The surface covered by the binder was a patchwork of strands, loops and a short helical stretch on an RNA-binding S4 domain-containing protein from Desulfobulbaceae. The binder was a nanobody of 122 residues. All structures and binding effects described here came from computation, and none was measured.

Target sequence: MQQENHRLVTITTSYIELDKLLKRENMVASGGEARFLISQGTALVNGSKEIRKRRKLYPGDTVDFDGVTLHITTSSSCSAQKGLVEQED

Starting nanobody: QVQLQESGGGLVQPGGSLRLSCSASGSFRIVLIMGWYRQALGKQRELVANILLDGIIKYIDSVKGRFTISRDNAKNMVYLQMNSLKPEDTAVYFCNALVLLLGTDGLLEVYWGQGTQVTVSS

Residues are numbered sequentially along each chain, without an antibody numbering scheme. At the start, the binder's CDR1 lay against target L8, Q81, L84 and V85, and CDR3 covered H6, L8 and H71. CDR2 reached target G60, D61 and the stretch from T73 to L84, while framework L47 met target N46. Every substitution was made in the binder and compared with the running best.

## Round 1: N50->S

N50, in CDR2, hydrogen-bonded to the backbone of target G60. Adding N50->S was predicted to make binding weaker. Serine kept the hydrogen bond, but binder L53 lost its packing on target Q81. The shorter side chain may have altered how the loop sat, though the contacts explained little. The starting design remained the running best.

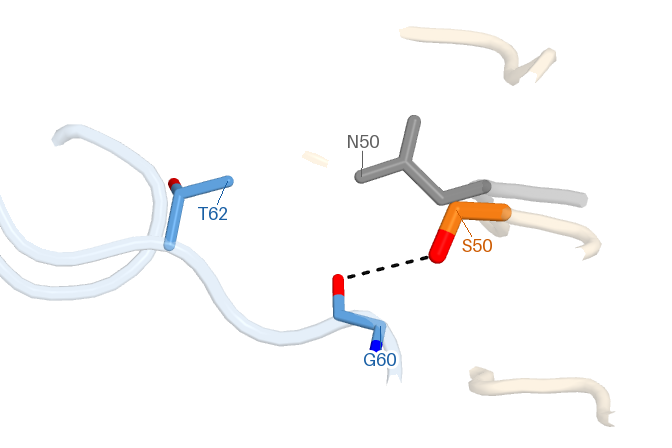
N50->S beside target G60 and T62, with the old side chain gray, the new one orange and target residues blue. Here and below, any dashes link polar atoms that lie close in one sampled model; a bond that most other predictions lack is treated as absent in the text.

## Round 2: D54->L

D54, also in CDR2, packed on target S76 and S77 and hydrogen-bonded to S76 and the backbone of S77. With D54->L introduced, the predicted verdict was severe impairment, and no reliable pose emerged. Leucine is close to aspartate in size, but its side chain cannot accept hydrogen bonds, so it probably left the helix's polar groups without a partner.

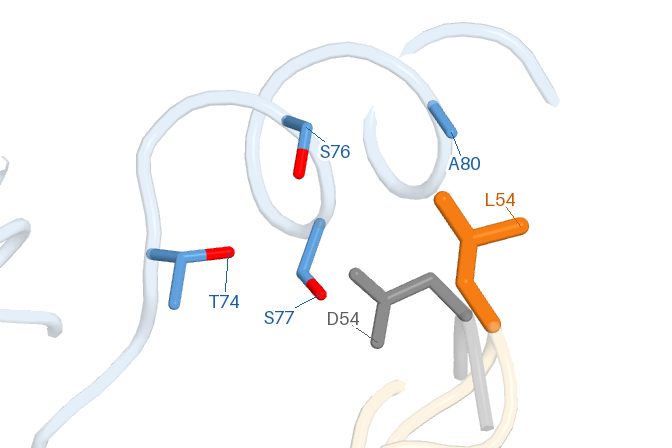
D54->L near target T74, S76, S77 and A80.

## Round 3: D54->N

Consider D54->N, which put an amide in place of the carboxylate facing target S76 and S77. It greatly worsened predicted binding, and the complex could not be modelled with confidence. Asparagine keeps aspartate's shape but loses the charge and swaps an acceptor for a donor. The site therefore seemed to need the carboxylate itself.

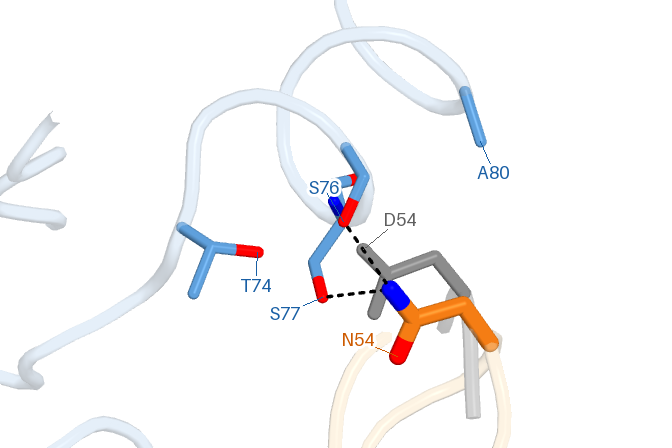
D54->N near target T74, S76, S77 and A80.

## Round 4: L52->Y + D54->W

In CDR2, L52 rested on target T73, and D54 bonded to the helix. L52->Y + D54->W left the nanobody a far weaker binder in the prediction, with no dependable placement. The rings may have crowded the loop, but losing aspartate had been enough before, so tyrosine could not be judged separately.

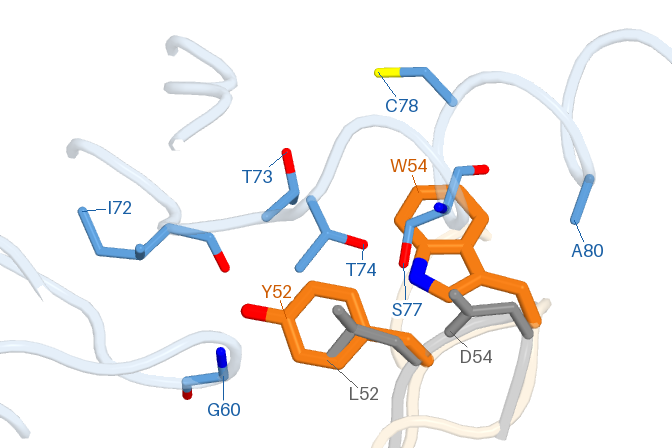
L52->Y + D54->W laid onto the earlier pose, with target G60, I72, T73, T74, S77, C78 and A80.

## Round 5: N50->F + L100->R

N50 bonded to target G60, while L100 in CDR3 only grazed target Q81. Adding N50->F + L100->R was expected to make binding much weaker. No trustworthy pose was found. Phenylalanine is bulky and cannot hydrogen-bond to a backbone, which made it a plausible cause, although arginine may have contributed.

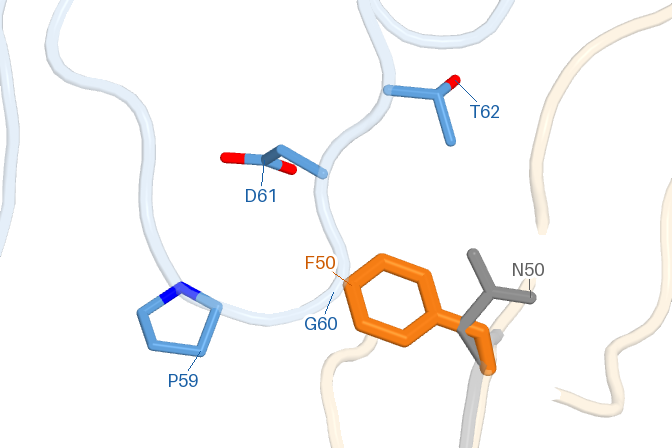
N50->F laid onto the earlier pose, with target P59, G60, D61 and T62.

## Round 6: I30->L + N50->T

I30, in CDR1, packed on target L84 and V85, and N50 bonded to target G60. For I30->L + N50->T, the computed verdict was essentially no change, and the starting design was kept. Leucine packed on target Q81 instead. Threonine preserved the G60 bond, while binder K58 stopped packing on G60. Either both substitutions were tolerated or their effects cancelled.

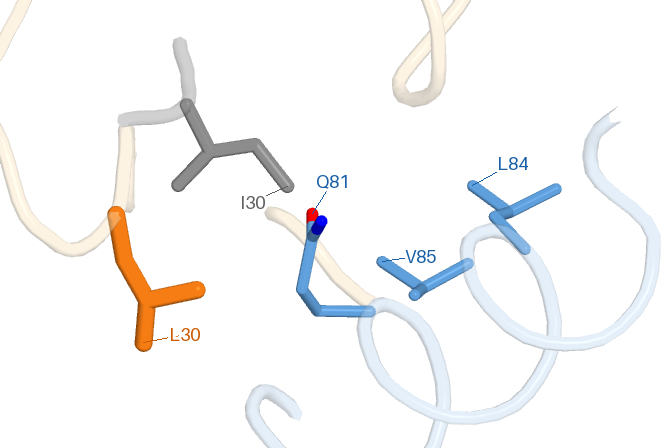
I30->L with target Q81, L84 and V85.

## Round 7: D54->L + L100->M

Consider D54->L + L100->M, which replaced both the aspartate bonded to target S76 and S77 and the leucine brushing target Q81. Predicted binding worsened sharply, and the binder's position was uncertain. D54->L alone had done the same, so the round showed only that methionine did not rescue it.

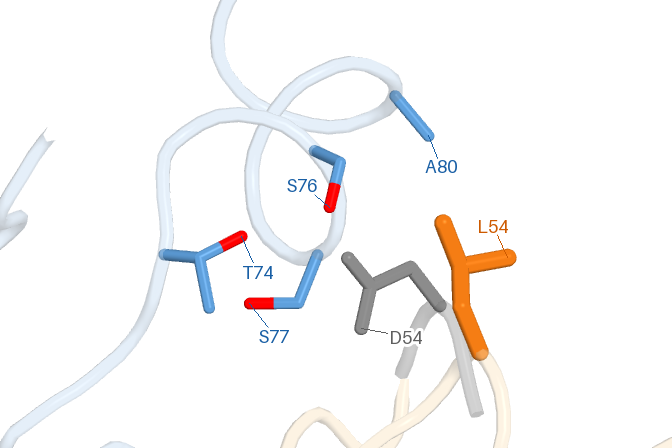
D54->L with target T74, S76, S77 and A80.

## Round 8: L53->Y + L98->S

L53 in CDR2 packed on target A80, Q81 and L84, and L98 in CDR3 on target H6 and H71. L53->Y + L98->S left a weaker binder, as modelled. The pose shifted, with tyrosine only skimming target S77 and serine hardly reaching H71. Binder D54 lost its bond to the S77 backbone, binder I56 left target T74, and binder L108 left H6. Both leucines probably helped seat the binder, but their contributions were not separated.

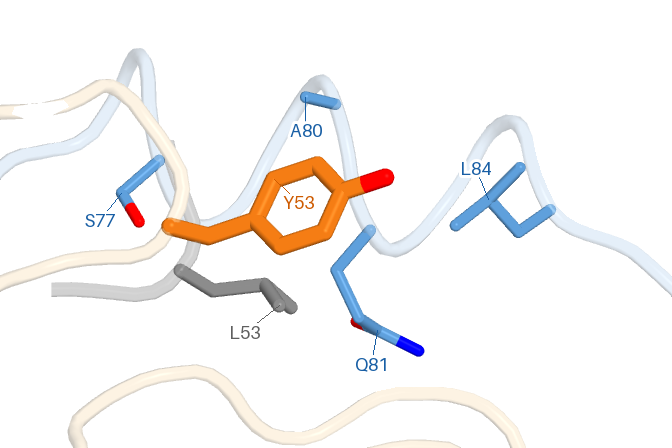
L53->Y with target S77, A80, Q81 and L84.

## Round 9: N50->S + L108->F

N50 bonded to target G60, and L108 in CDR3 lay on target H6 and L8. Adding N50->S + L108->F was predicted to weaken binding. Serine kept the G60 bond, and phenylalanine extended its packing to target R7. Binder W112 gained a hydrogen bond to target E4, but binder L98 lost H6. The new contacts apparently did not offset the cost of serine seen in round 1.

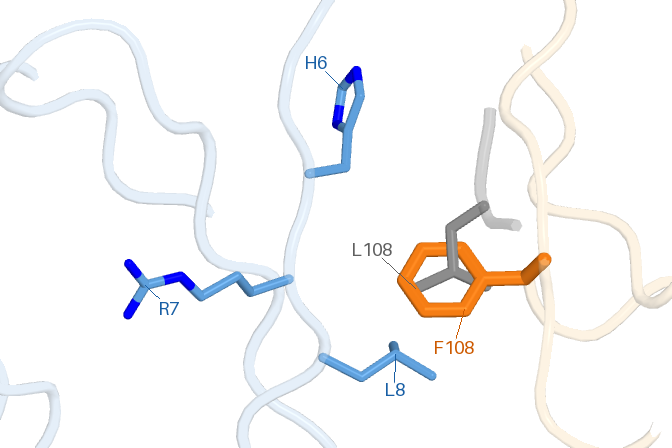
L108->F with target H6, R7 and L8.

## Round 10: L108->F + E109->Y

In CDR3, L108 packed on target H6 and L8, and E109 lightly touched target E4 and H6. With L108->F + E109->Y, the predicted verdict was heavy impairment, and no convincing complex formed. Phenylalanine had been accommodated in round 9, so tyrosine, or the bulk of adjacent rings, was the likelier problem.

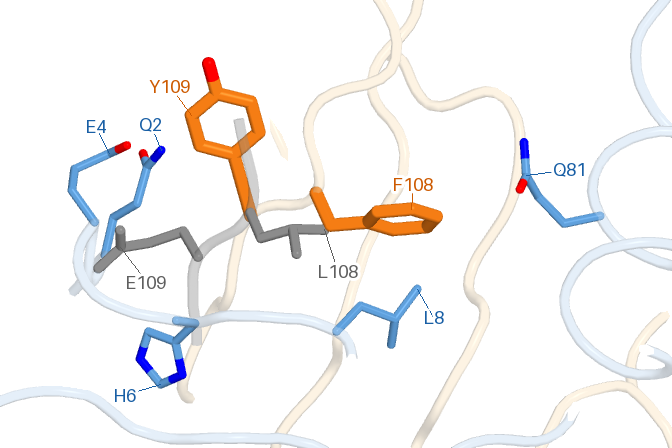
L108->F + E109->Y with target Q2, E4, H6, L8 and Q81.

## Round 11: I57->K + E109->A

Consider I57->K + E109->A, at a CDR2 position with no steady target contact and a CDR3 position just reaching target E4 and H6. The pair improved predicted binding and became the running best. Neither new residue held a lasting contact. Alanine may have relieved repulsion from E4 without tyrosine's bulk, and both substitutions made the binder more positive, but neither was tested alone.

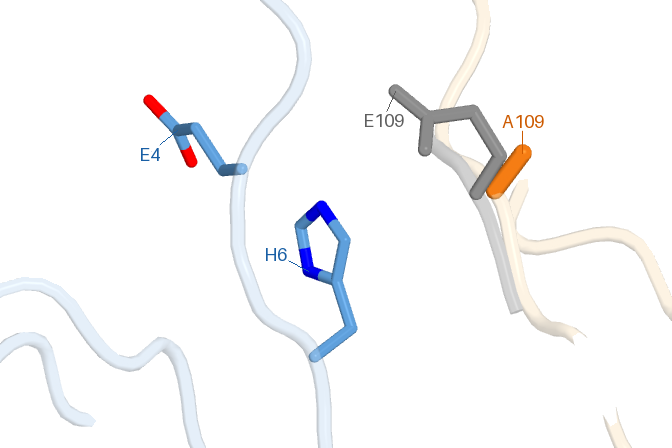
E109->A near target E4 and H6.

## Round 12: L32->M + D54->L

In the new running best, L32 of CDR1 packed on target Q81, and D54 bonded to target T74 as well as S76 and S77. L32->M + D54->L left a much weaker predicted binder, without a credible pose. The missing carboxylate probably sufficed to explain this, masking any effect of methionine.

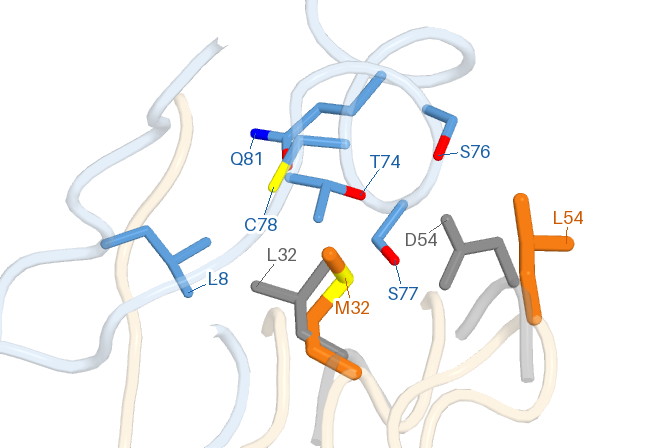
L32->M + D54->L with target L8, T74, S76, S77, C78 and Q81.

## Round 13: I56->T + V110->S

I56 in CDR2 packed on target T74, and V110 in CDR3 on target H6. Adding I56->T + V110->S was expected to make binding tighter, and the pair was carried forward. Threonine only brushed target P59 and T74, while serine still packed on H6. Binder D54 bonded more extensively to target S77, and binder I33 gained target H71. Binder R29 lost its packing on target V85, as did binder L53 on Q81 and L84. The smaller, polar side chains may together have let the binder settle against the helix.

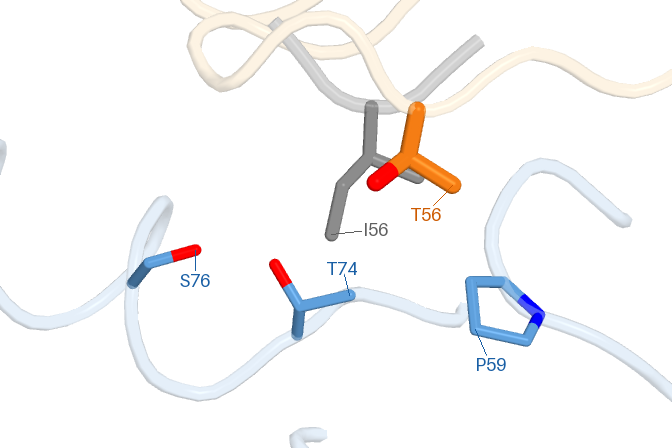
I56->T with target P59, T74 and S76.

## Round 14: L52->Q + D54->L

L52 now packed on target P59, and D54 bonded to target T74, S76 and S77. With L52->Q + D54->L, the computed verdict was a steep loss of binding, and the pose was unresolved. A polar glutamine nearby evidently could not stand in for the aspartate, and its own effect remained unknown.

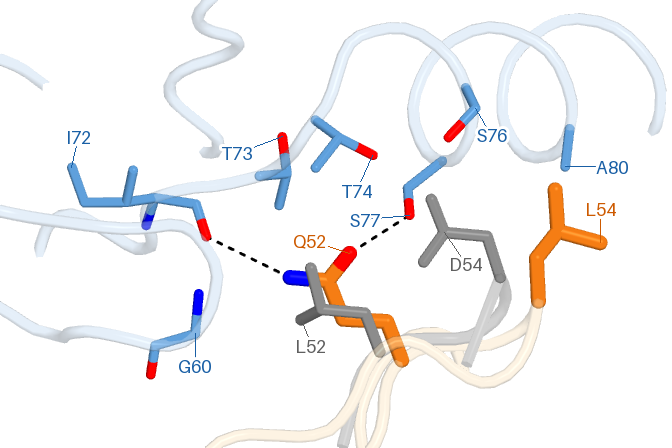
L52->Q + D54->L with target G60, I72, T73, T74, S76, S77 and A80.

## Round 15: L100->K

Consider L100->K, at a CDR3 position in marginal contact with target Q81 and V85. It improved predicted binding and joined the running best. Lysine barely reached target C78, but binder L52 and L53 gained packing on target S77, and the L53 backbone hydrogen-bonded to it. Binder L32 lost target Q81. The benefit seemed indirect, perhaps a better seating of CDR2. Arginine and methionine had appeared here only alongside other suspect substitutions, so the role of charge stayed open.

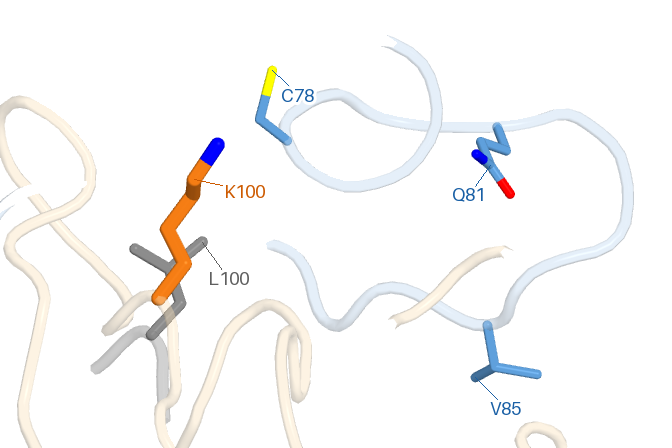
L100->K with target C78, Q81 and V85.

## Round 16: V31->P + D105->E

Neither V31 in CDR1 nor D105 in CDR3 touched the target consistently. V31->P + D105->E left a far weaker binder by prediction. The new residues made no steady contact either, yet the pose moved. Binder L47 lost its backbone bond to target N46, and binder N50 lost target G60. Binder L32 and G106 engaged target L8, and binder L108 reached target H71. Proline restricts the backbone and may have reshaped CDR1.

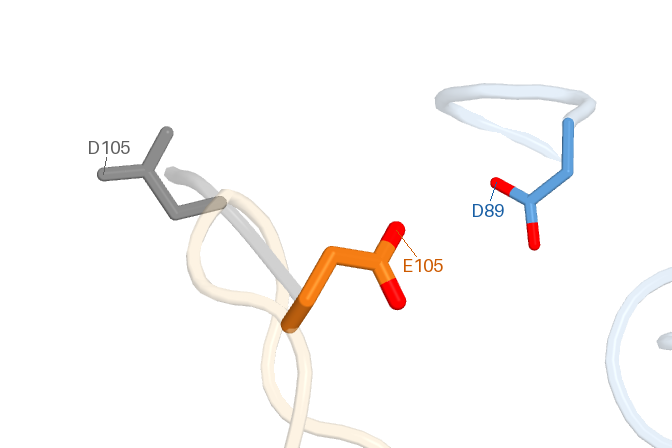
D105->E near target D89, with the old binder laid onto the new pose.

## Round 17: R29->F + V31->P

In CDR1, R29 grazed target V85 and E88, while V31 had no steady partner. Adding R29->F + V31->P was predicted to weaken binding greatly. Phenylalanine packed on target Q87, and the pose again shifted toward target L8. Binder L47 lost its bond to target N46, and binder L52 and L53 lost contacts with target S77. The recurring shift pointed toward proline.

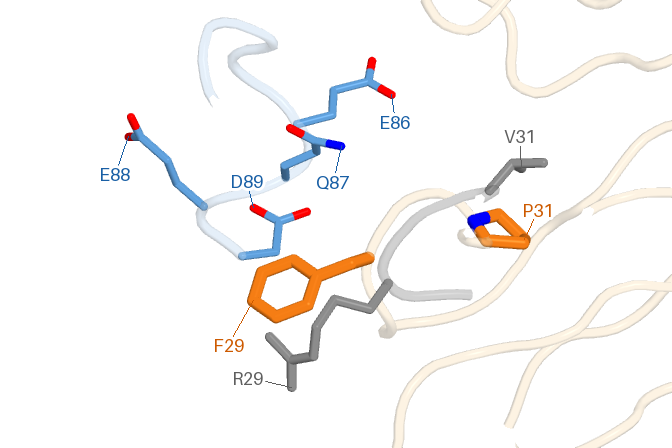
R29->F + V31->P with target E86, Q87, E88 and D89.

## Round 18: V31->P + K100->L

V31 lacked a stable contact, and K100 just touched target C78. For V31->P + K100->L, the predicted verdict was major impairment. Leucine grazed target K82, binder L32 and L53 packed on target Q81, and binder G106 bonded to target L8. The bonds to target N46 and G60 were lost as the pose moved. The earlier running best had kept its pose with L100, so proline was the likely cause of the shift.

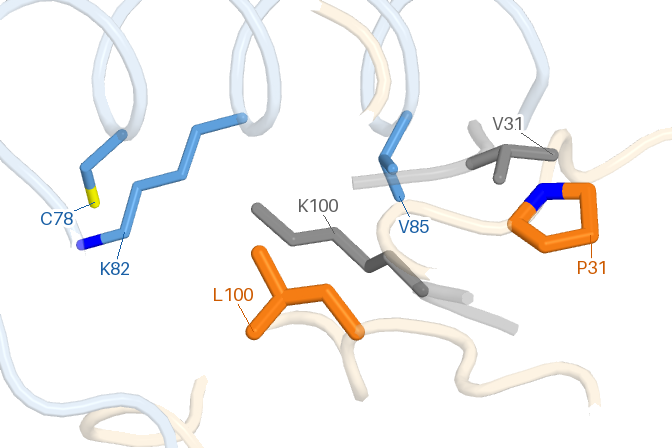
V31->P + K100->L with target C78, K82 and V85.

## The resulting design

The best design overall came from round 15 and carried I56->T + I57->K + L100->K + E109->A + V110->S. It was predicted to bind far better than the start, with a confidently modelled interface.

Final nanobody: QVQLQESGGGLVQPGGSLRLSCSASGSFRIVLIMGWYRQALGKQRELVANILLDGTKKYIDSVKGRFTISRDNAKNMVYLQMNSLKPEDTAVYFCNALVKLLGTDGLLASYWGQGTQVTVSS

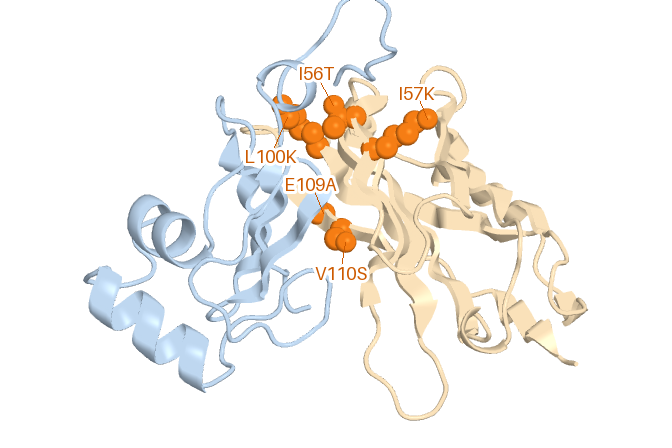
The whole final complex, with the target pale blue, the binder pale orange and the side chains that differ from the start as orange spheres.

## What this target wants

Above all, the predictions favored aspartate at binder position 54, bonded to target T74, S76 and S77. Every replacement, even asparagine, cost the pose. They also favored a compact polar residue at binder position 50, facing the backbone of target G60. Asparagine served, threonine appeared tolerable alongside I30->L, and serine was poorer. Binder K58 formed a salt bridge with target D61, and binder L47 a backbone bond with target N46, though neither was varied.

Aliphatic side chains supplied much of the remaining modelled interface. Binder L52 and L53 lay on target S77, I33 and L98 on target H71, L108 on target H6 and L8, and I30 on target L84. At the margins, the predictions favored lysine at binder position 100 and the pairs T56 with S110 and K57 with A109.

They argued against proline at binder position 31, despite its lack of target contact. No variant with an added aromatic ring improved predicted binding either, although each ring came with another substitution.